Mutants of a minibinder against a DUF1667 domain-containing protein

Our target was a DUF1667 domain-containing protein, with this sequence: MAERKERVTCIVCPVGCKIEVSVKDGEVLSVEGNACVRGVEYAKEECTSPKRVLTTLVSVRGGVLPVTSVKTTKPIPKELVSRAQWEISKVTLEAPVPIGKLVLGNLLGTGVDVVATRSVEARKAVGHR

The starting minibinder had this sequence: GWRMEYSEYWVDDDEEEVVIVVLRDGDRAIEAAMQRDDDGDFHLTFVLIDGNNNVRIIRDVAEDVRRIFIRIFESVVN

Co-folded model of the target and the binder:
Amino acid sequence: MAERKERVTCIVCPVGCKIEVSVKDGEVLSVEGNACVRGVEYAKEECTSPKRVLTTLVSVRGGVLPVTSVKTTKPIPKELVSRAQWEISKVTLEAPVPIGKLVLGNLLGTGVDVVATRSVEARKAVGHR
Amino acid sequence: GWRMEYSEYWVDDDEEEVVIVVLRDGDRAIEAAMQRDDDGDFHLTFVLIDGNNNVRIIRDVAEDVRRIFIRIFESVVN
């Protein structure tokens, strides 16, 4: 794995240090920009916490398909995935659903949104021309 | 038995592979969204679709059905 650098704003105290962390193979190589030891621990945890983009399914009302796929707009912590799936599953969309449609904002307070990844057209109303 | 009716595959923005599969058995269908993380763990979402197109999000399926989905994931990805 290539070495990567992450920048984190520490929230441990009001100073708000901008901490730069170098990470390789899931391990922290260096931490710079902290004002205290607690900032070091905070930055290490933020940069090594496993995260993933969650893709899941939601119900669609009135569409040519009764379900569509959705995803988080950013990776979320792996420990939140089960709760996130449950929260997202409560949503029912109304067709038509375009790709990119906002499904749920600020998922679990993370600041991450959920958007549709598969379009679903509305079923045509039966009626006169 | 359960037969694959539809599958879709892509790589997401995080370079993780995503597979969506529909299995059908008679008038019932199960749709699954499946991802495998860097550790090799599967994360699966299931939807049960009944004969009237009613949809129910479900947390799990029988173990034999789960294995069918995983086998399909591995076949599609490899």
């Amino acid at each position: 794995m290539a070495e990567r650098k992450e920048r984190v704003t520490c929230i441990v105290c009001p100073v708000g240090c901008k901490i730069e962390v170098s990470v390789k193979d899931g391990e922290v190589l260096s931490v710079e920009g902290n004002a205290c030891v607690r900032g070091v621990e905070y930055a290490k945890e933020e940069c090594t916490s496993p995260k993933r983009v969650l893709t899941t399914l939601v119900s669609v009302r009135g569409g040519v398909l009764p379900v569509t796929s959705v995803k988080t707009t950013k990776p979320i912590p792996k420990e939140l995935v089960s709760r996130a799936q449950w929260e997202i599953s409560k949503v029912t969309l109304e067709a038509p659903v375009p790709i990119g449609k906002l499904v749920l904002g600020n998922l679990l307070g993370t600041g991450v949104d959920v958007v549709a990844t598969r379009s679903v057209e509305a079923r045509k109303a039966v009626g006169h021309r | 038995g359960w037969r694959m009716e539809y599958s879709e595959y892509w790589v997401d923005d995080d370079e993780e592979e995503v597979v969506i599969v529909v299995l059908r058995d008679g008038d019932r269908a199960i749709e699954a969204a499946m991802q495998r993380d860097d550790d090799g763990d599967f994360h699966l979402t299931f939807v049960l679709i009944d004969g009237n197109n009613n949809v129910r999000i479900i947390r799990d399926v029988a173990e034999d059905v789960r294995r069918i989905f995983i086998r399909i994931f591995e076949s599609v990805v490899n």

Every structure and every change in binding here came from prediction, and none was measured.

1. One would expect the H43M mutant to bind more tightly than the starting design, our first baseline. On the binder's fourth strand, His43 had hydrogen-bonded to the target's Arg52. Methionine gave up that bond, but still lay against the arginine and also reached the target's Val81, which suggests that a nonpolar side chain suited this spot. H43M was carried forward.

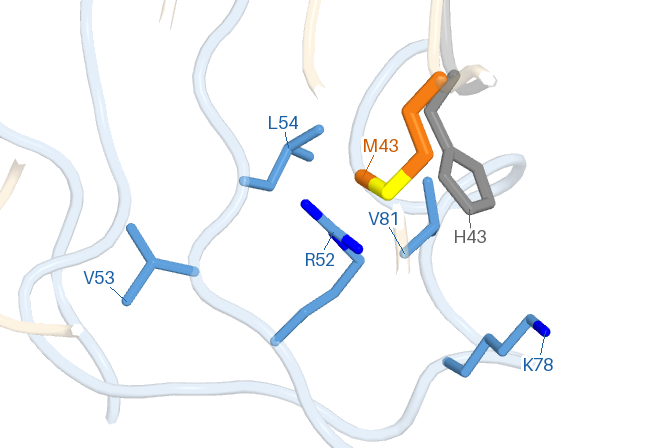
H43M, with the old side chain in gray, the new one in orange, and target Arg52, Val53, Leu54, Lys78 and Val81 in blue. Dashes in these pictures mark polar contacts in a single prediction; only those that persist from model to model count as bonds in the text.

2. For D13Y, predicted binding was lower. Asp13, in a binder loop, had formed a salt bridge with the target's Lys71, a charge pairing that tyrosine cannot supply. The mutant could not be placed reliably on the target, so that explanation remained a guess. The baseline stood.

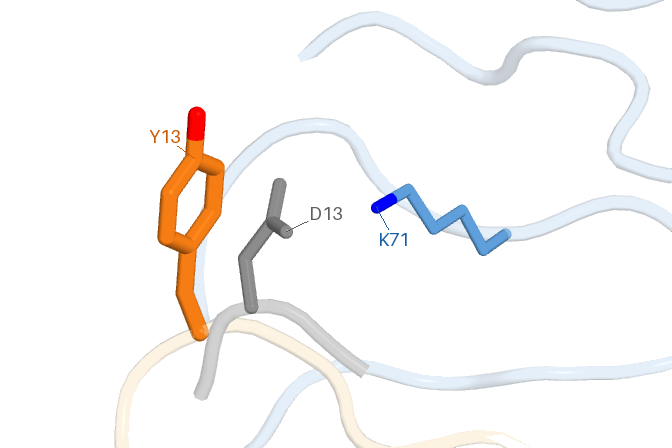
D13Y, shown with target Lys71.

3. Carrying N53M, the binder was predicted to be impaired relative to the baseline. Both side chains, on the fifth strand, rested against the target's Pro66. Elsewhere, the target's Arg118 switched its salt bridge from binder Glu31 to Glu8, and binder Val55 lost touch with target Pro66. The longer side chain may have unsettled its neighbors, and Asn53 stayed.

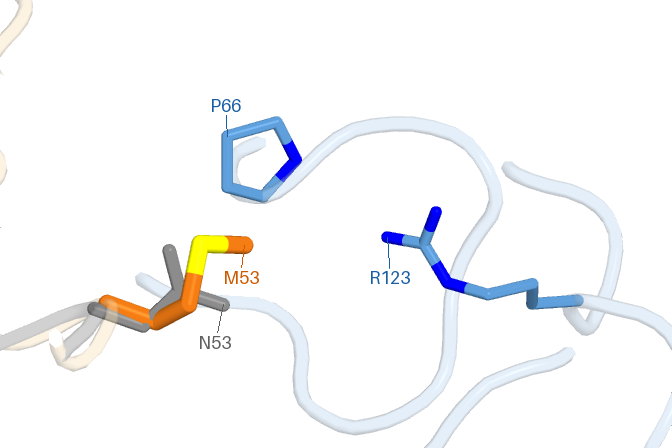
N53M with target Pro66 and Arg123, the old binder overlaid on the new pose.

4. One would expect the A33I mutant to bind far more weakly than the baseline. Ala33, on the binder's third strand, had nestled against Thr55, Thr56 and Leu57 of a target strand. With isoleucine, no dependable arrangement emerged. Probably the space that held a methyl group could not comfortably take more. Alanine remained.

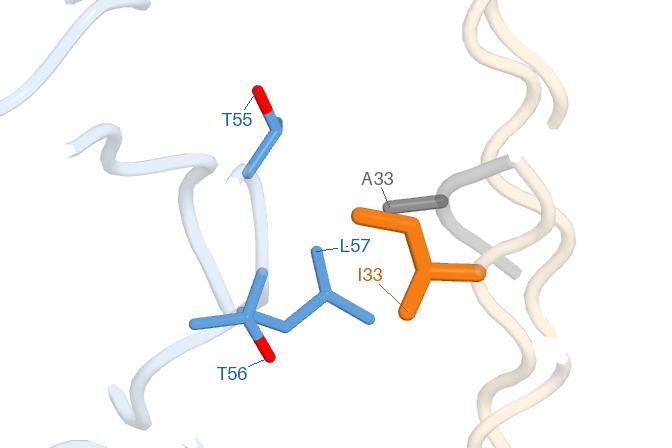
A33I beside target Thr55, Thr56 and Leu57.

5. For E16Q, E31Y, N53V and I57N together, computed binding was far lower, and the set was dropped. Binder Glu16 and Glu31 had paired with the target's Arg52 and Arg118, while binder Asn53 and Ile57 had touched its Pro66 and Ser89. Removing both negative charges may have hurt, but the complex was too uncertain to read, and no single mutation could be blamed.

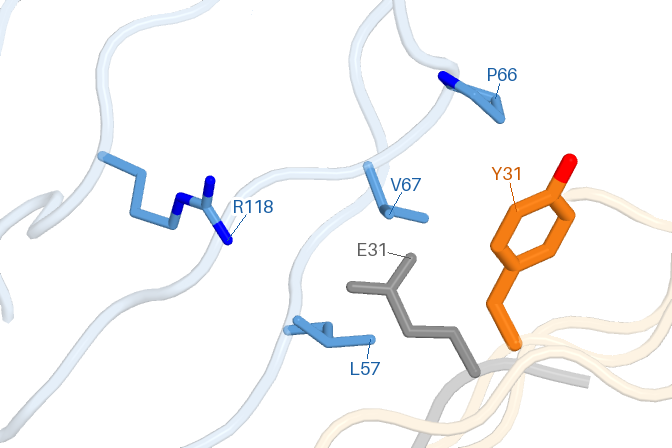
E31Y with target Leu57, Pro66, Val67 and Arg118.

6. Carrying D38P, the binder was improved in predicted binding. Asp38, in a binder loop, had only grazed the target's Lys51 and Arg52, and proline made no lasting contact. Nearby, though, binder Asp41 gained a salt bridge to target Lys78 and a backbone hydrogen bond to target Arg52. Proline restricts the backbone, so it may have helped by shaping the loop. D38P joined H43M in the baseline.

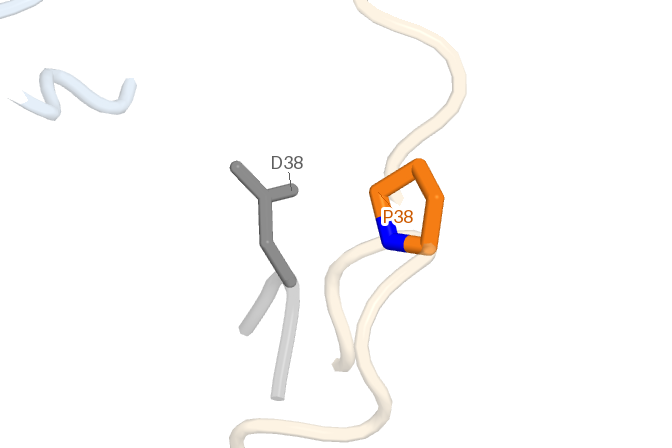
D38P, with the old binder overlaid on the new pose and no target residue near enough to draw.

7. One would expect the V47A mutant to bind far more tightly than the baseline. On the binder's fourth strand, valine had pressed on the target's Leu57, whereas alanine met its Val67. Binder Asp12 also gained contact with target Val53 and a salt bridge to target Lys71, and binder Pro38 reached target Arg52. Trimming the side chain plausibly let the two surfaces settle together. This became the baseline.

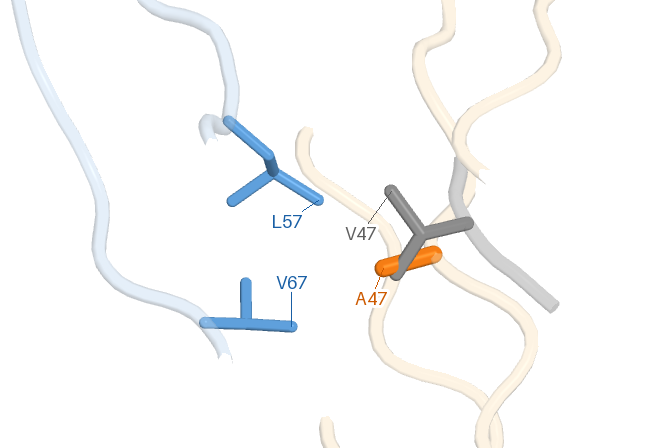
V47A beside target Leu57 and Val67.

8. For V18L, modelled binding was lower. Either side chain, on the binder's second strand, lay against the target's Thr55. With leucine, however, binder Trp10 lost that same threonine, and binder Asp12 let go of target Val53 and Lys71. The extra length may have nudged this edge away. Valine was kept.

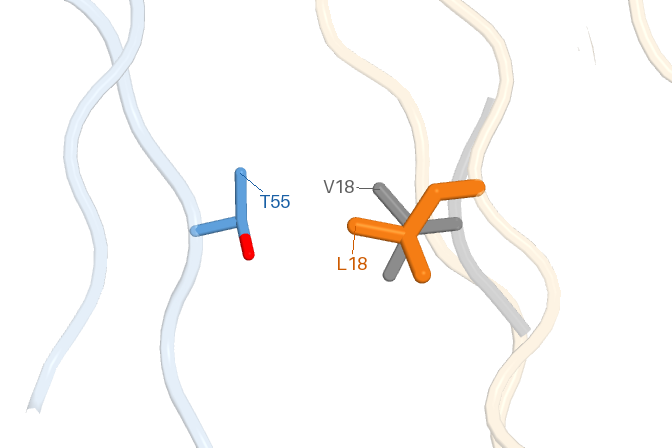
V18L, shown with target Thr55.

9. Carrying T45Y, the binder was essentially unchanged in predicted binding. Thr45, on its fourth strand, had hydrogen-bonded to the target's Thr56 and Gln85. Tyrosine instead packed against both and against target Leu54, while binder Asp37 lost its salt bridge to target Lys78. The new packing seemingly about offset the losses, and the baseline kept threonine.

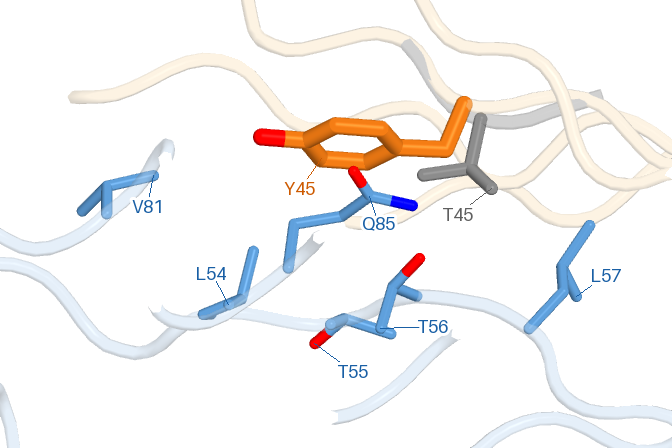
T45Y among target Leu54, Thr55, Thr56, Leu57, Val81 and Gln85.

10. One would expect the D41P mutant to bind more weakly than the baseline. Asp41, on the binder's fourth strand, had held a salt bridge with the target's Lys78, and proline found no stable partner. Binder Asp12 and Pro38 lost contacts too. Either the missing charge or proline's poor fit in a strand could account for this. Aspartate stayed.

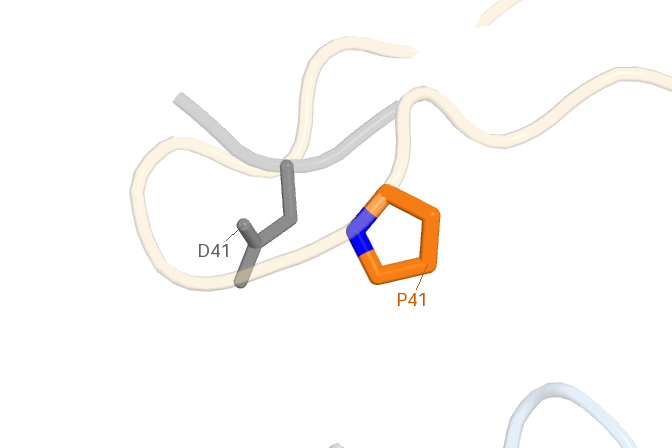
D41P, with the old binder superimposed on the new pose and no target residue within drawing range.

11. For E16H, P38N, I49R and R59H together, predicted binding was far lower. The binder shifted, and its positions 16 and 38 came away from the target's Arg52. Binder position 49 exchanged nonpolar contact with target Pro66 and Val67 for a hydrogen bond to target Ser59. Binder Arg59 had engaged target Ser82, Gln85 and Trp86, of which histidine retained only Gln85. These effects could not be separated, and none of the mutations was kept.

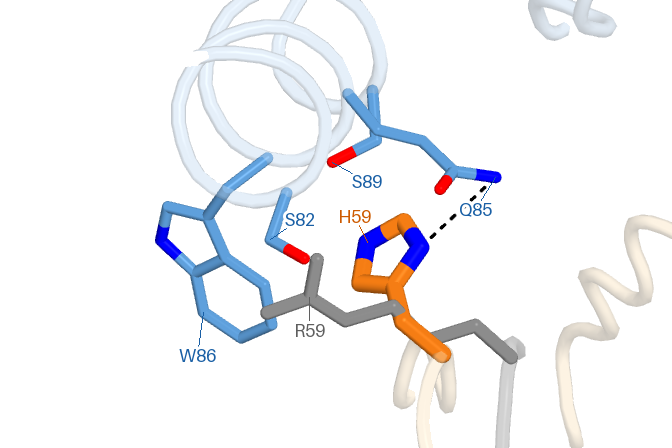
R59H with target Ser82, Gln85, Trp86 and Ser89.

12. Carrying E16T, the binder was predicted to bind much like the baseline. Glu16, on its second strand, had leaned on target Arg52 and hydrogen-bonded to the backbone of target Val53. The shorter threonine hardly reached either, but binder Asp14 took up both contacts, which may have made up the difference. The baseline did not change.

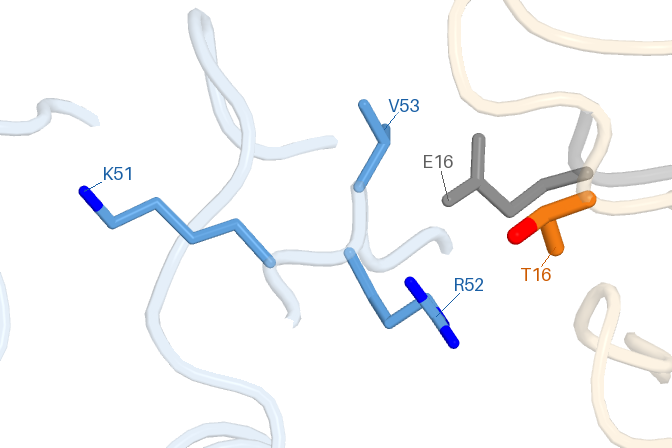
E16T beside target Lys51, Arg52 and Val53.

13. One would expect the V18K mutant to bind more weakly than the baseline. Lysine replaced valine's packing on the target's Thr55 with a hydrogen bond, but binder Asp12 again lost target Val53 and Lys71, and binder Leu44 lost its backbone bond to target Gln85. Taken with leucine, this suggested that longer side chains fitted poorly here, charged or not. Valine stayed.

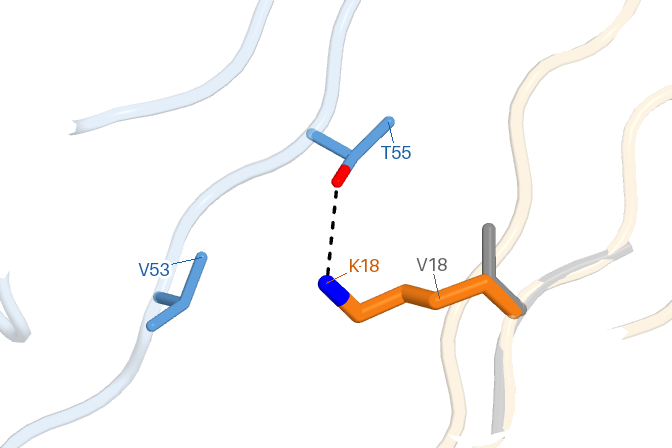
V18K with target Val53 and Thr55, the old binder overlaid on the new pose.

14. For A47L, computed binding was far lower. The binder's alanine had sat against the target's Val67, and with leucine there was no trustworthy placement to inspect. Alanine had now outranked both valine and leucine by a wide margin, so limited room was the simplest reading. Ala47 was retained.

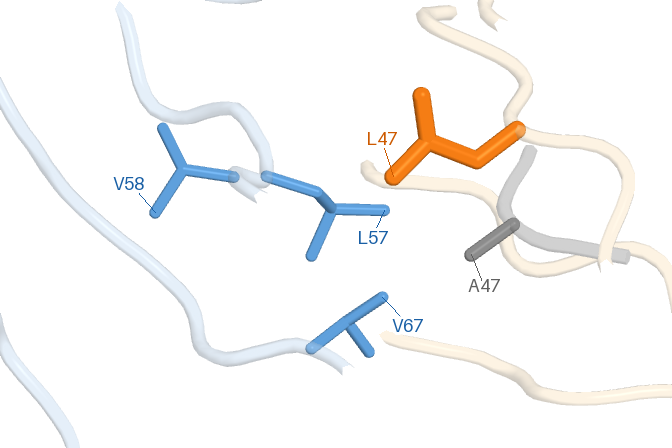
A47L beside target Leu57, Val58 and Val67.

15. Carrying D37Q, the binder was impaired in modelled binding. Asp37, on its third strand, had formed salt bridges with the target's Arg52 and Lys78. Glutamine still touched and hydrogen-bonded to the arginine but, being neutral, made neither bridge. Negative charge appeared to matter between these basic side chains, and aspartate remained.

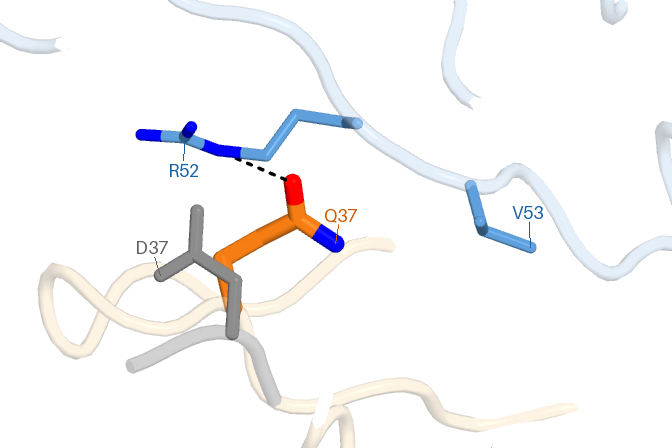
D37Q with target Arg52 and Val53, the old binder superimposed on the new pose.

16. One would expect the mutant combining M43F, L44I, F46L and R59T to bind more tightly than the baseline. Binder Phe43 kept methionine's contact with target Val81 and traded target Gln85 for Lys78, against which binder Asp41 now packed as well. Binder Ile44 preserved the backbone bond to target Gln85, and binder position 46 still only brushed target Leu57. Binder Thr59 touched Gln85 but gave up arginine's hydrogen bonds. An aromatic ring can lie well along a lysine's carbon chain, though nothing isolated that contribution. All four mutations entered the baseline.

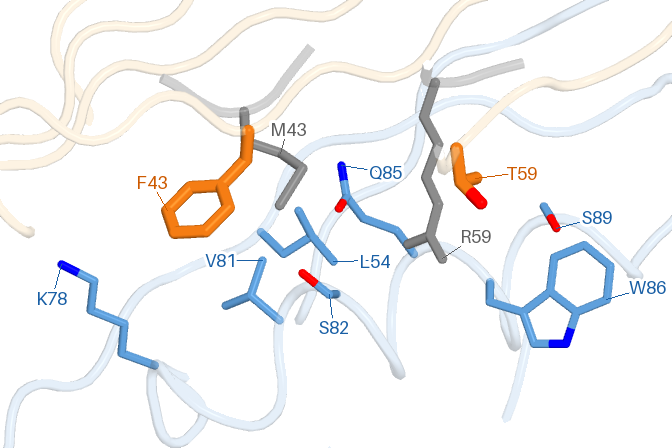
R59T and M43F with target Leu54, Lys78, Val81, Ser82, Gln85, Trp86 and Ser89.

17. For V55S, predicted binding was about steady. Val55, on the binder's fifth strand, had covered the target's Pro66 and Val67. Serine lost Val67 but stayed against Pro66, hydrogen-bonding to its backbone and to target Ser59. Polar contacts apparently compensated for the nonpolar one, and the baseline kept valine.

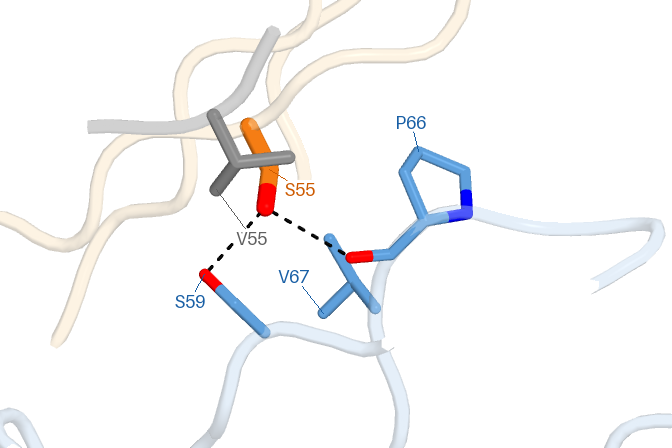
V55S beside target Ser59, Pro66 and Val67.

18. Carrying E31I, A33Y, N53I and V55W, the binder was predicted to be severely impaired. Its position 31 lost the salt bridge to target Arg118, and its position 53 left target Pro66. The new aromatic rings did find partners, including target Leu57 for tyrosine and Ser59 for tryptophan, but binder Val18, Ile49 and Ile57 each lost a contact. Crowding at position 33 would agree with A33I, although any of the four could have contributed. None was kept.

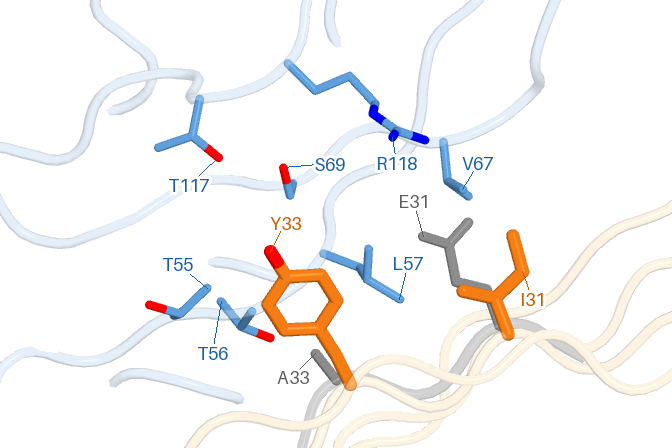
A33Y and E31I with target Thr55, Thr56, Leu57, Val67, Ser69, Thr117 and Arg118.

19. One would expect E16T, now made on the newer baseline, to leave binding about as tight. Threonine again gave up the bond to the backbone of target Val53 and only skimmed target Arg52. Once more binder Asp14 supplied that backbone bond, suggesting that the neighboring loop could cover for the glutamate. Glu16 stayed.

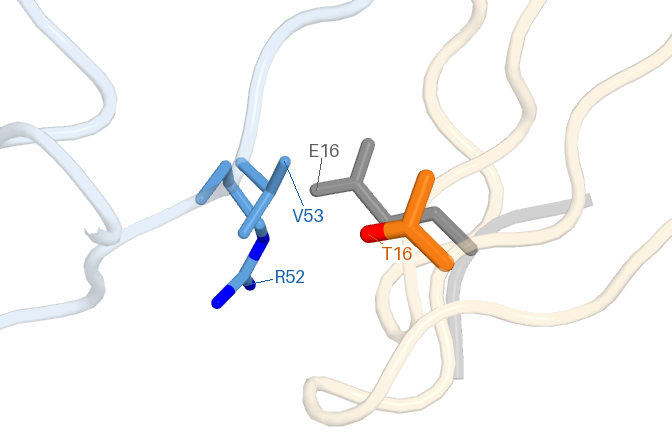
E16T, shown with target Arg52 and Val53.

The best design overall was mutant 16, which was predicted to bind far better than the start and differed from it by D38P, H43F, L44I, F46L, V47A and R59T. Its sequence was: GWRMEYSEYWVDDDEEEVVIVVLRDGDRAIEAAMQRDPDGDFFITLALIDGNNNVRIITDVAEDVRRIFIRIFESVVN

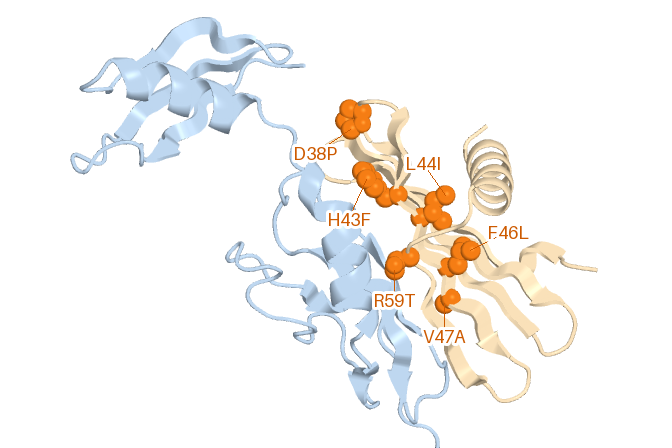
The final complex, with the target pale blue, the binder pale orange, and side chains that differ from the start as orange spheres.

So what did this target want from a binder? At the center, the predictions favored small side chains: alanine at binder positions 33 and 47, facing the target's strands around Thr56, Leu57 and Val67. Beside them they favored a compact valine at 18, against target Thr55. Binder Ile49 covered target Pro66 and Val67, and binder Gln35 hydrogen-bonded to the target's backbone, though neither was tested alone.

Toward the target's Arg52 and Lys78, the predictions favored an acidic stretch of binder, with aspartates at 37 and 41 around a proline at 38; its untested Asp39 also paired with both. They favored a nonpolar residue at binder position 43, reaching target Val81, with phenylalanine supported only as part of a group. Binder Glu31 supplied a further salt bridge, to target Arg118, and was changed only alongside other residues.

Binder positions 16, 45 and 55 each tolerated a quite different side chain. What the predictions argued against was replacing the aspartates at 13, 37 or 41 with uncharged residues, lengthening the side chains at 18 or 53, and, above all, adding bulk at 33 or 47.